A Minibinder Against NAD(P)H Dehydrogenase (Quinone)

The surface that the binder covers on its target, an NAD(P)H dehydrogenase (quinone) from Bacillota, is a cluster of largely polar loops bordered by helices. The binder has 67 residues, arranged as two helices joined by a loop. All structures and binding effects described here come from computation, and none has been measured.

Target sequence: MSKKILVINASPNRNGNTAHFVQTLLAGRHYETLNLVDYHFGGLGQVFAEDDFEEIYQAMVSADVLVFGSPMYWHTFAGPLKVLLDRIYVHEGTDDLAGKDLFFIIQGTAPSHESIASTDFIISRFAQIYGLNYKGKANYLSEIKALQAKL

Starting binder sequence: SKEELEEEYKKMLKVKENSLKELEEHIKNFKTNKRYSEEQKEMMLFEMIMDVIDNEQILKELEEELQ

Predicted complex (target, then binder):
């Protein structure tokens, strides 16, 4: 029985660097991708008549493995991913995401050790709060082989 | 291996090509796209450009490893 893998791609480029890092991680495996650039959803506390958040969230709930992929912008991951994580707060206290594996791809030119540590902390803390099994991150292509071993 | 690095270099060139095509499409559709605010479309443009710059750095690093 194969695991259902869902990629959440926060890059505005559907087939850019982030997608390539993800493809390298998941080489030879079937997976689905949600490119956040194709979705419309507001931040926590905003009210929109047509808001795509719950569609994204239910796709996450249906997966066994989640991969978050993002470029590094302004020392952190892309804004759409942050908004998504904030919105998931409306489901705090559920076990909807519990037990799923989480992988994190985050890349940018010459990231500082502070930026690497900060983004890793944020995603690890998100995983802890929602019961995900955080398998780790890759900032560089050279790190992907080690991360692949955890799939 | 040198063969694996050369293959990765070719893949990253294709990634650059794809990113530039997406950037061009965003520019072409900038005025007619009503899904996003003008400010959102400008930020998306900036982020797409940054992705190309990141790609160029990866290509440079691969070139140095291939020497």
């Amino acid at each position: 029985m194969s695991k259902k893998i869902l990629v959440i791609n926060a890059s505005p480029n559907r087939n850019g660097n982030t997608a390539h890092f993800v493809q390298t991680l998941l080489a030879g495996r079937h997976y689905e991708t949600l490119n956040l650039v194709d979705y419309h959803f507001g931040g926590l506390g905003q009210v929109f008549a047509e808001d795509d958040f719950e569609e994204i969230y239910q796709a996450m709930v249906s997966a066994d493995v989640l991969v978050f992929g993002s470029p590094m912008y302004w020392h952190t991951f892309a804004g759409p991913l942050k908004v998504l994580l904030d919105r998931i707060y409306v489901h705090e206290g559920t076990d909807d995401l519990a037990g799923k594996d989480l992988f994190f791809i985050i890349q940018g030119t010459a990231p500082s050790h502070e930026s690497i540590a900060s983004t890793d902390f944020i995603i690890s803390r998100f995983a802890q709060i929602y019961g995900l099994n955080y398998k780790g991150k890759a900032n560089y292509l050279s790190e992907i082989k080690a991360l692949q071993a955890k799939l | 291996s040198k063969e694996e690095l050369e293959e990765e270099y070719k893949k990253m060139l294709k990634v650059k090509e794809n990113s530039l095509k997406e950037l061009e499409e965003h520019i072409k559709n900038f005025k007619t796209n009503k899904r996003y605010s003008e400010e959102q479309k400008e930020m998306m443009l900036f982020e797409m450009i940054m992705d190309v710059i990141d790609n160029e750095q990866i290509l440079k690093e691969l070139e140095e490893e291939l020497q």

At the outset, the binder's first helix runs from target His20 to the loop carrying Asn13, Arg14 and Asn15. The connecting loop meets target Val37 and Asp38, and the second helix crosses target Pro12, Tyr73, Asn17, Thr109 and Phe21. Each trial mutates the incumbent, the best design so far, and its mutations are carried forward only if the variant replaces it.

1. By the model's reckoning, the M12S and V15A variant is a weaker binder than the incumbent. Binder Met12 and Val15 both pack against target His20, and Val15 also touches Gly16. The variant cannot be placed reliably, but the smaller side chains probably leave the histidine poorly covered.

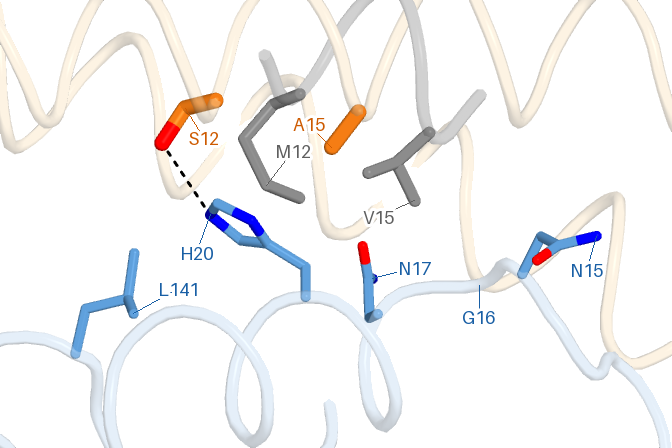
M12S and V15A near target Gly16 and His20, with old side chains in gray, new ones in orange and target residues in blue. Throughout, dashed lines are the polar contacts of just the one model drawn; the description keeps to bonds found in a majority of the models.

2. The thing to know about E22T with D51Y is that the pair weakens the predicted interaction. Binder Glu22 forms a salt bridge with target Arg14, while Asp51 hydrogen bonds to target Asn13 and Asn17. No dependable pose emerges. Lost charge or the bulk of tyrosine could each be responsible.

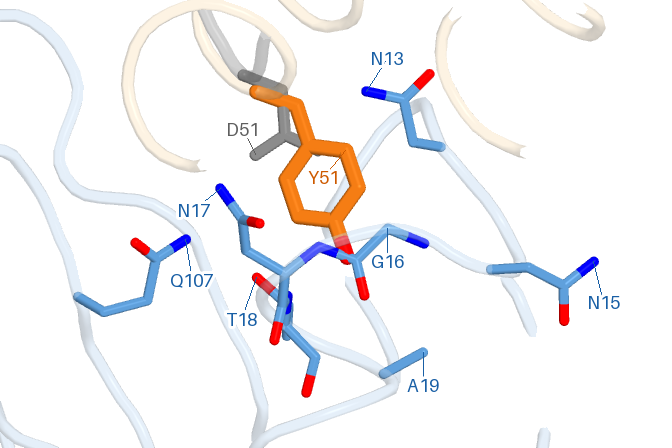
D51Y, overlaid on the earlier design's pose, near target Asn13 and Asn17.

3. Swap in M12H and D54L, and the modelled binder ends up weaker, its position uncertain. Binder Asp54 hydrogen bonds to target Thr109, which leucine's side chain cannot do. Histidine may also be a poor substitute for Met12 against target His20.

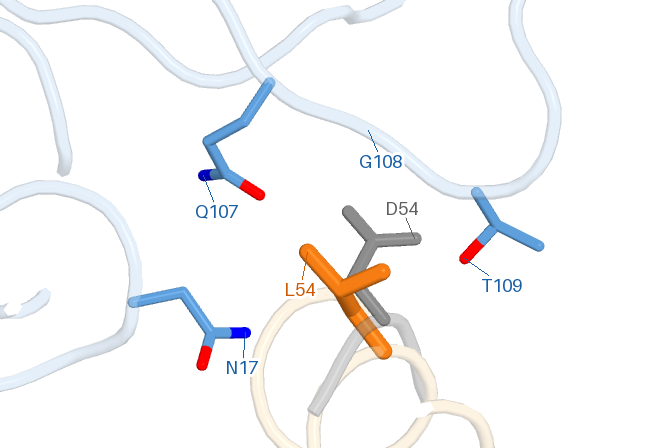
D54L beside target Gly108 and Thr109.

4. Consider E22N with E47M, which improves predicted binding and gives a new incumbent. Binder Asn22 gives up the salt bridge to target Arg14 and hydrogen bonds to Asn13 and Asn15. Met47 keeps the glutamate's contacts with target Pro12 and Tyr73, where an uncharged, greasy chain plausibly fits better. Binder Met44 also gains packing on Pro12. Either mutation could account for the improvement.

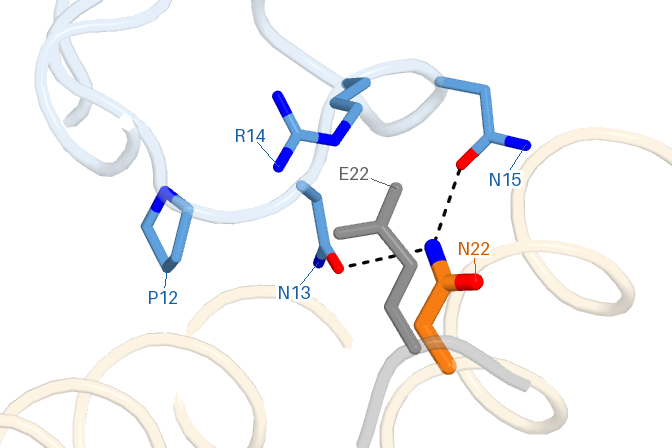
E22N beside target Asn13, Arg14 and Asn15.

5. By the model's reckoning, the M44I and Q57Y variant binds far more weakly than the incumbent. Binder Met44 rests on target Pro12 and Val37, and Gln57 on Thr109. Branched isoleucine and bulky tyrosine may fit less readily than these flexible chains, though no reliable structure is available to show it.

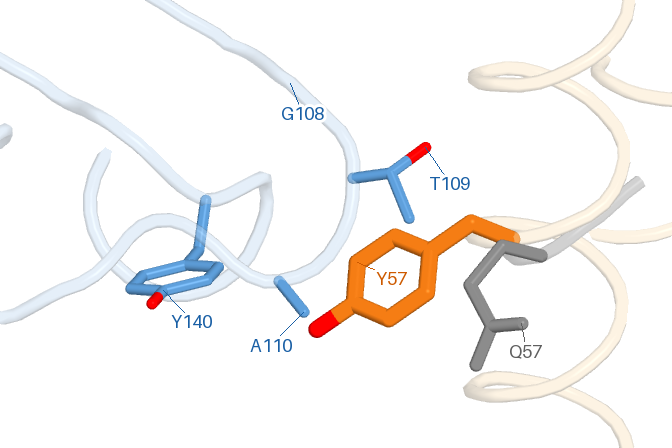
Q57Y near target Gly108, Thr109 and Tyr140.

6. With N22Q and M50K, the thing to know is that the predicted interaction weakens greatly, leaving no settled pose. Glutamine may be too long to reproduce binder Asn22's bonds to target Asn13 and Asn15. Lysine puts a charge where Met50 offers a nonpolar surface to target Tyr73.

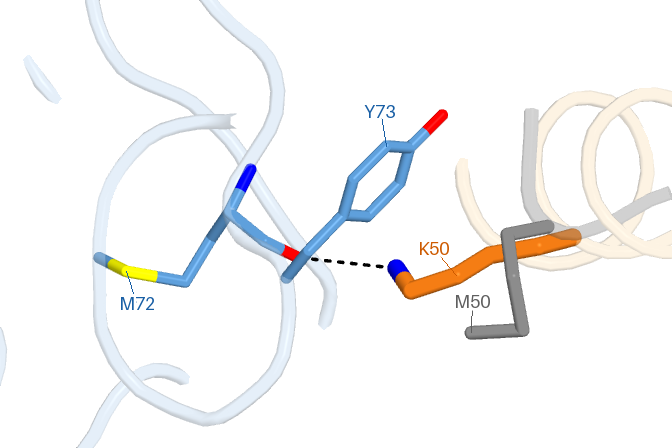
M50K beside target Met72 and Tyr73.

7. Swap in M44F and D51E, and the binder is expected to end up much weaker. Binder Asp51 hydrogen bonds to target Asn13 and Asn17, and one extra carbon could displace its carboxylate. A rigid phenyl ring might equally crowd target Pro12 and Val37. The pose is too uncertain to decide.

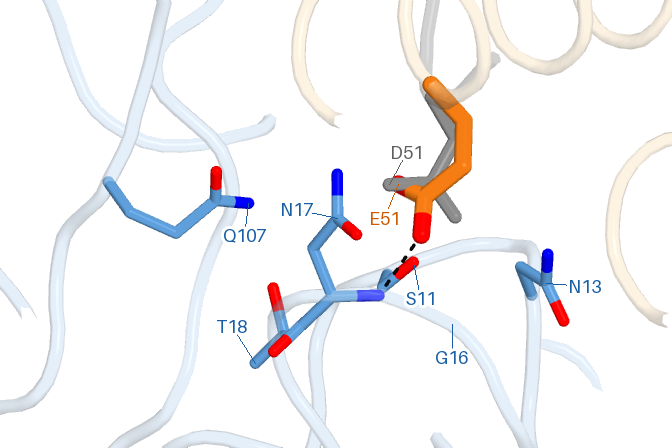
D51E among target Ser11, Asn13 and Asn17.

8. Consider M12R with V15A, which sharply worsens predicted binding and yields no trustworthy pose. Binder Val15 fits against target Gly16, Asn17 and His20. Both variants containing alanine here fare poorly, suggesting lost packing, but both also remove Met12 from target His20.

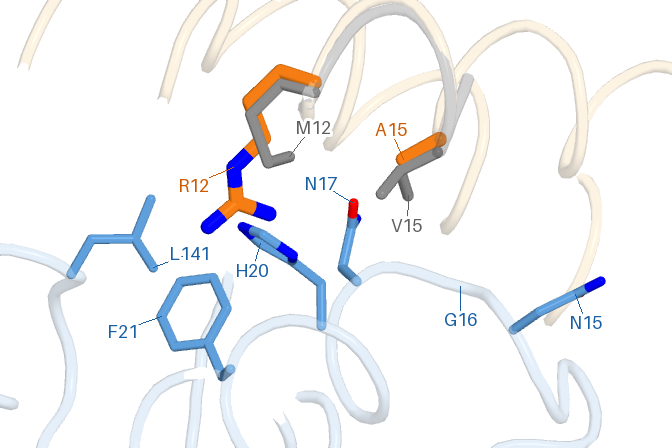
M12R and V15A, overlaid on the earlier design's pose, near target Gly16, Asn17 and His20.

9. The model reckons the Q40A and N55D variant a far weaker binder, and cannot place it with confidence. Binder Gln40 has no consistent target contact, whereas Asn55 hydrogen bonds to target Asn17. Suspicion therefore falls on the new aspartate, which adds negative charge near the binder's own Asp51 and Asp54.

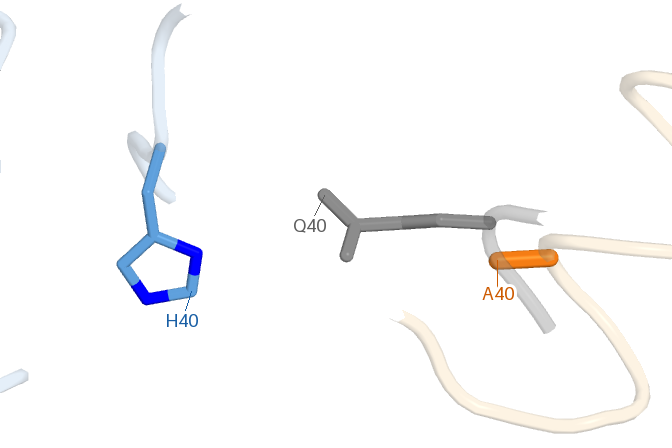
Q40A near target His40.

10. The thing to know about R35K with Y36H is that the pair strengthens the predicted interaction, so both are kept. Binder Lys35 retains arginine's salt bridge to target Asp38 and adds packing there, although it too lies near the like charge of Arg14. His36 replaces tyrosine's packing on target Val37 with a hydrogen bond to its backbone. Either adjustment may seat the loop better.

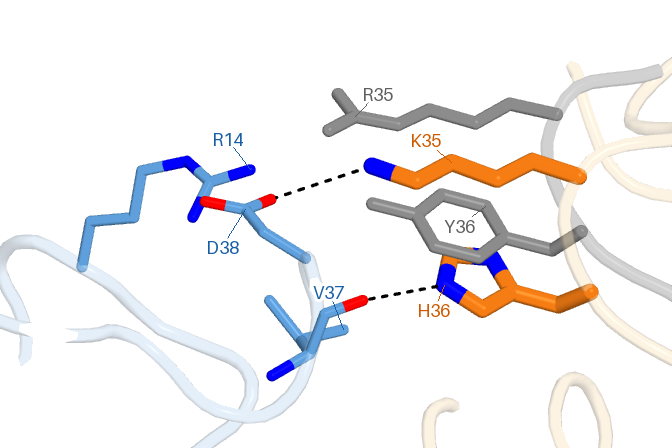
R35K and Y36H near target Arg14, Val37 and Asp38.

11. Swap in M47Q and D51L, and predicted binding ends up far weaker, with no clear placement. Glutamine makes binder position 47 more polar against target Pro12. Leucine cannot supply Asp51's side-chain hydrogen bonds to target Asn13 and Asn17. Both changes plausibly mismatch the surface opposite them.

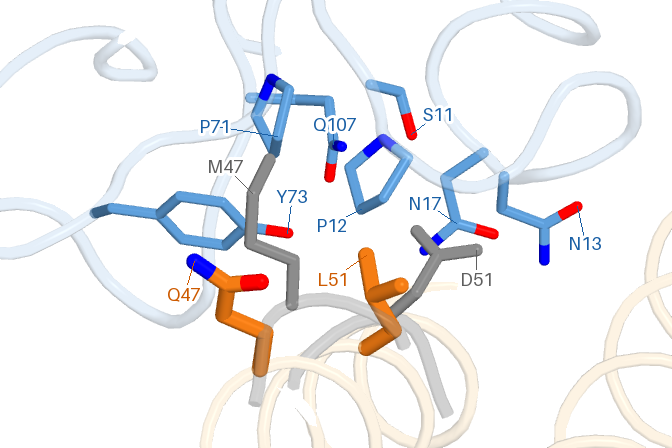
M47Q and D51L near target Pro12, Asn13, Asn17 and Tyr73.

12. Consider V15L with N18Y, which worsens modelled binding considerably. Binder Val15 lies against target Gly16, Asn17 and His20, and Asn18 hydrogen bonds to the backbone of target Asn15. Larger side chains may hold the helix away from this surface, although the variant's position is unresolved.

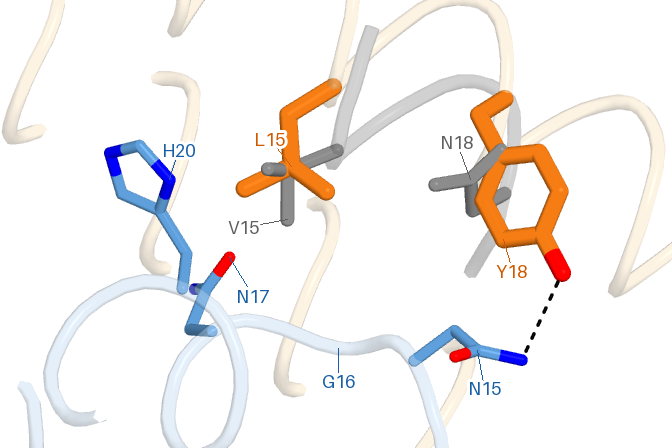
V15L and N18Y near target Asn15, Gly16 and His20.

13. By the model's reckoning, the F46H and I58Y variant is a stronger binder, and it becomes the incumbent. Binder His46 packs on target Tyr73, as phenylalanine did. Ile58 touched only target Phe21, but Tyr58 also reaches Asn17 and Thr109 and hydrogen bonds to Gln107 and the Gly108 backbone. A ring tipped with a hydroxyl seems suited to this mixed site, though His46 may contribute too.

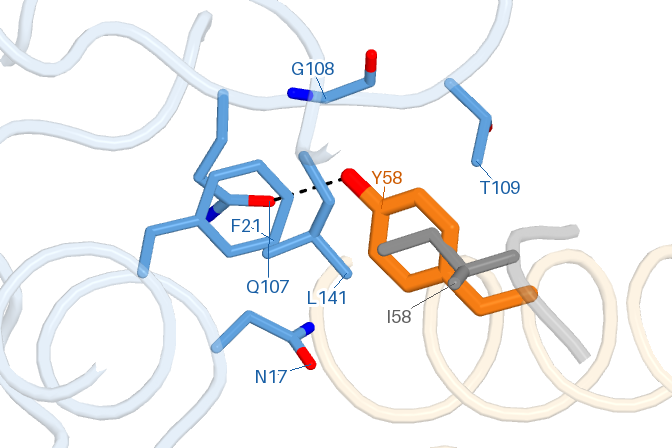
I58Y among target Asn17, Phe21, Gln107 and Gly108.

14. The thing to know about E42Q with N55A is that the pair strengthens predicted binding, and both carry forward. Binder position 42 makes no lasting target contact before or after. Ala55 loses asparagine's hydrogen bond and only grazes target Asn17, while binder Glu8 gains packing on target His20. These contacts do not readily explain the gain, though alanine may stabilize the helix.

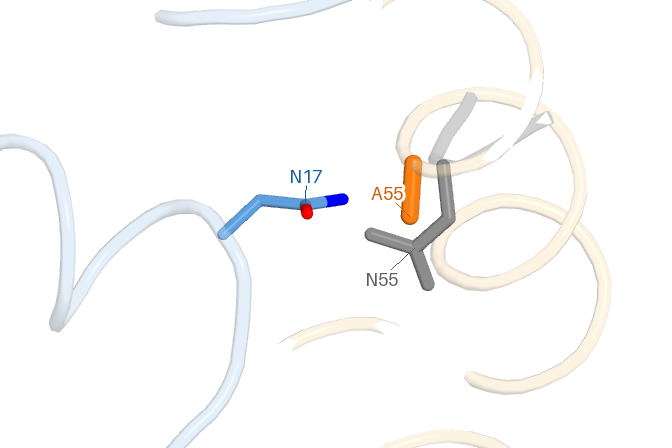
N55A beside target Asn17.

15. Swap in K2R and D51N, and the computed binder ends up much weaker, without a credible pose. Binder Lys2 has no regular target contact, while Asp51 now hydrogen bonds to target Ser11 and Asn13. Asparagine is similar in size, but loses the charge and replaces a hydrogen bond acceptor with a donor, which may disrupt this arrangement.

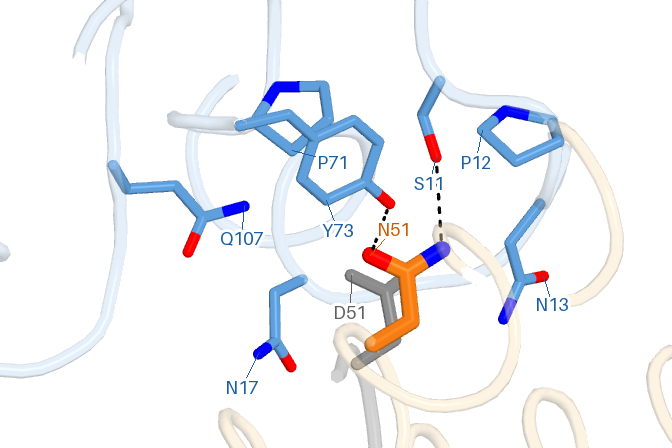
D51N near target Ser11, Asn13 and Asn17.

16. Consider I49V with D51N, which greatly worsens predicted binding and again leaves the pose undetermined. Binder Ile49 does not steadily touch the target. Two large losses now share D51N, each with a conservative partner mutation, suggesting that target Ser11 and Asn13 favor the carboxylate itself.

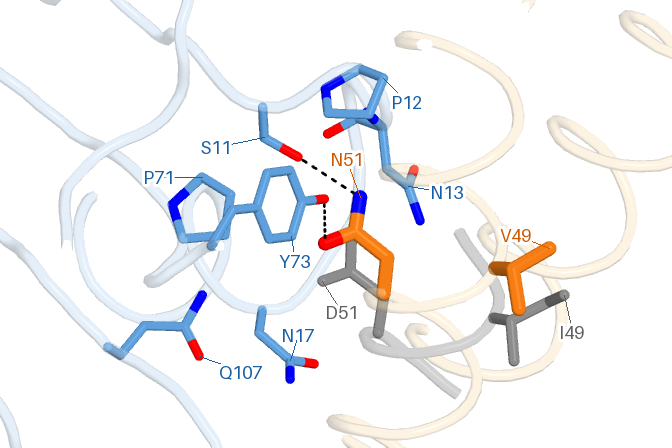
D51N and I49V, with target Ser11, Pro12, Asn13 and Tyr73.

17. In the model, the K14Q and Y58I variant is a far weaker binder than the incumbent. Neither side chain at binder position 14 engages the target consistently. Ile58 keeps the contact with target Phe21 but loses tyrosine's packing on Asn17 and its bonds to Gln107 and Gly108. This reversal supports Tyr58 as a source of the gain in trial 13.

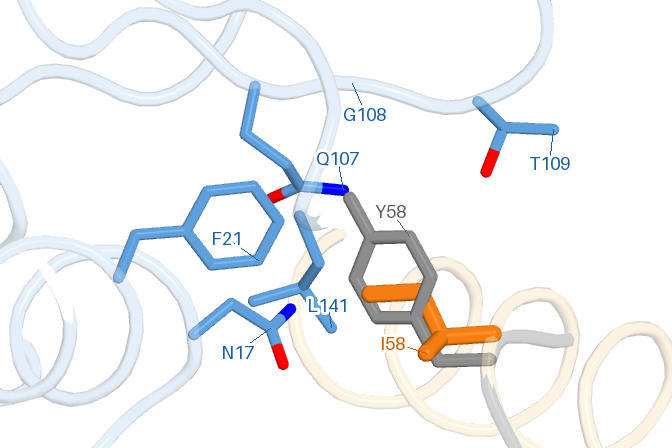
Y58I near target Phe21, Gln107 and Gly108.

18. The thing to know about K16R with N22E is that the pair greatly weakens the predicted interaction. Binder position 16 makes no stable target contact in either form. Glu22 restores the salt bridge to target Arg14 but forfeits asparagine's hydrogen bonds to Asn13 and Asn15, apparently a poor exchange.

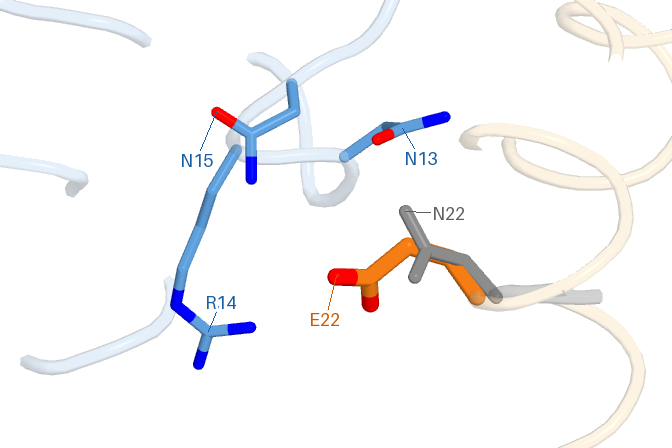
N22E beside target Asn13, Arg14 and Asn15.

19. Swap in N22E and V52I, and the binder is again predicted to end up far weaker. Binder position 52 has no persistent target contact. Glu22 pairs with target Arg14 and bonds to the backbone of Arg14 and Asn15, while binder Asn18 loses its bond to target Asn15. Despite glutamate's many contacts, the repeated loss suggests that the shorter asparagine fits this loop better.

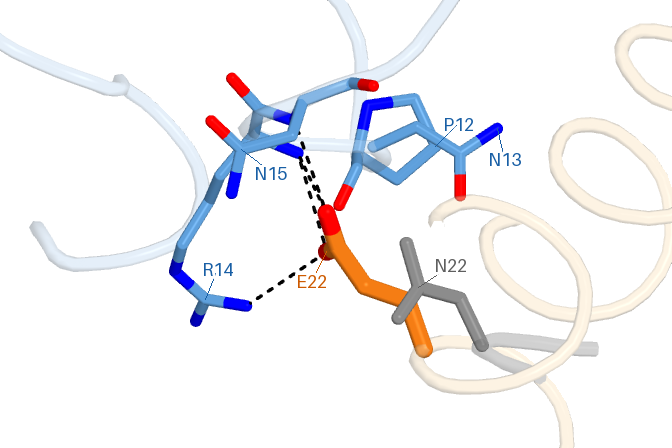
N22E near target Pro12, Asn13, Arg14 and Asn15.

The best design overall comes from trial 14 and carries E22N, R35K, Y36H, E42Q, F46H, E47M, N55A and I58Y. It is predicted to bind far better than the starting design, with a confidently modelled interface.

Final binder sequence: SKEELEEEYKKMLKVKENSLKNLEEHIKNFKTNKKHSEEQKQMMLHMMIMDVIDAEQYLKELEEELQ

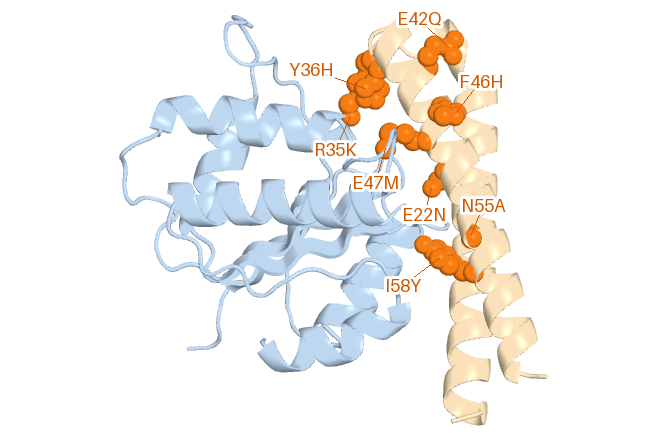
The final complex, with the target in pale blue, the binder in pale orange and side chains that differ from the start as orange spheres.

The predictions favor three binder residues most clearly: Asp51, a short carboxylate facing target Ser11 and Asn13; Asn22, a short neutral amide between target Asn13 and Asn15; and Tyr58, whose ring meets target Phe21 and whose hydroxyl can reach Gln107 and Gly108.

The evidence elsewhere is less direct, because mutations come in pairs. The favored designs put flexible, nonpolar methionines at binder positions 44, 47 and 50, around target Pro12 and Tyr73, and cover target His20 with Met12 and a compact Val15. Binder Lys35, His36 and Asp54 supply polar partners for target Asp38, the Val37 backbone and Thr109, while a small, neutral residue suffices at binder position 55.

The predictions argue against replacing binder Asp51 even with a close relative, restoring glutamate at position 22 for its salt bridge, or returning position 58 to isoleucine. More tentatively, they disfavor resizing Val15 and adding charge at positions 50 or 55.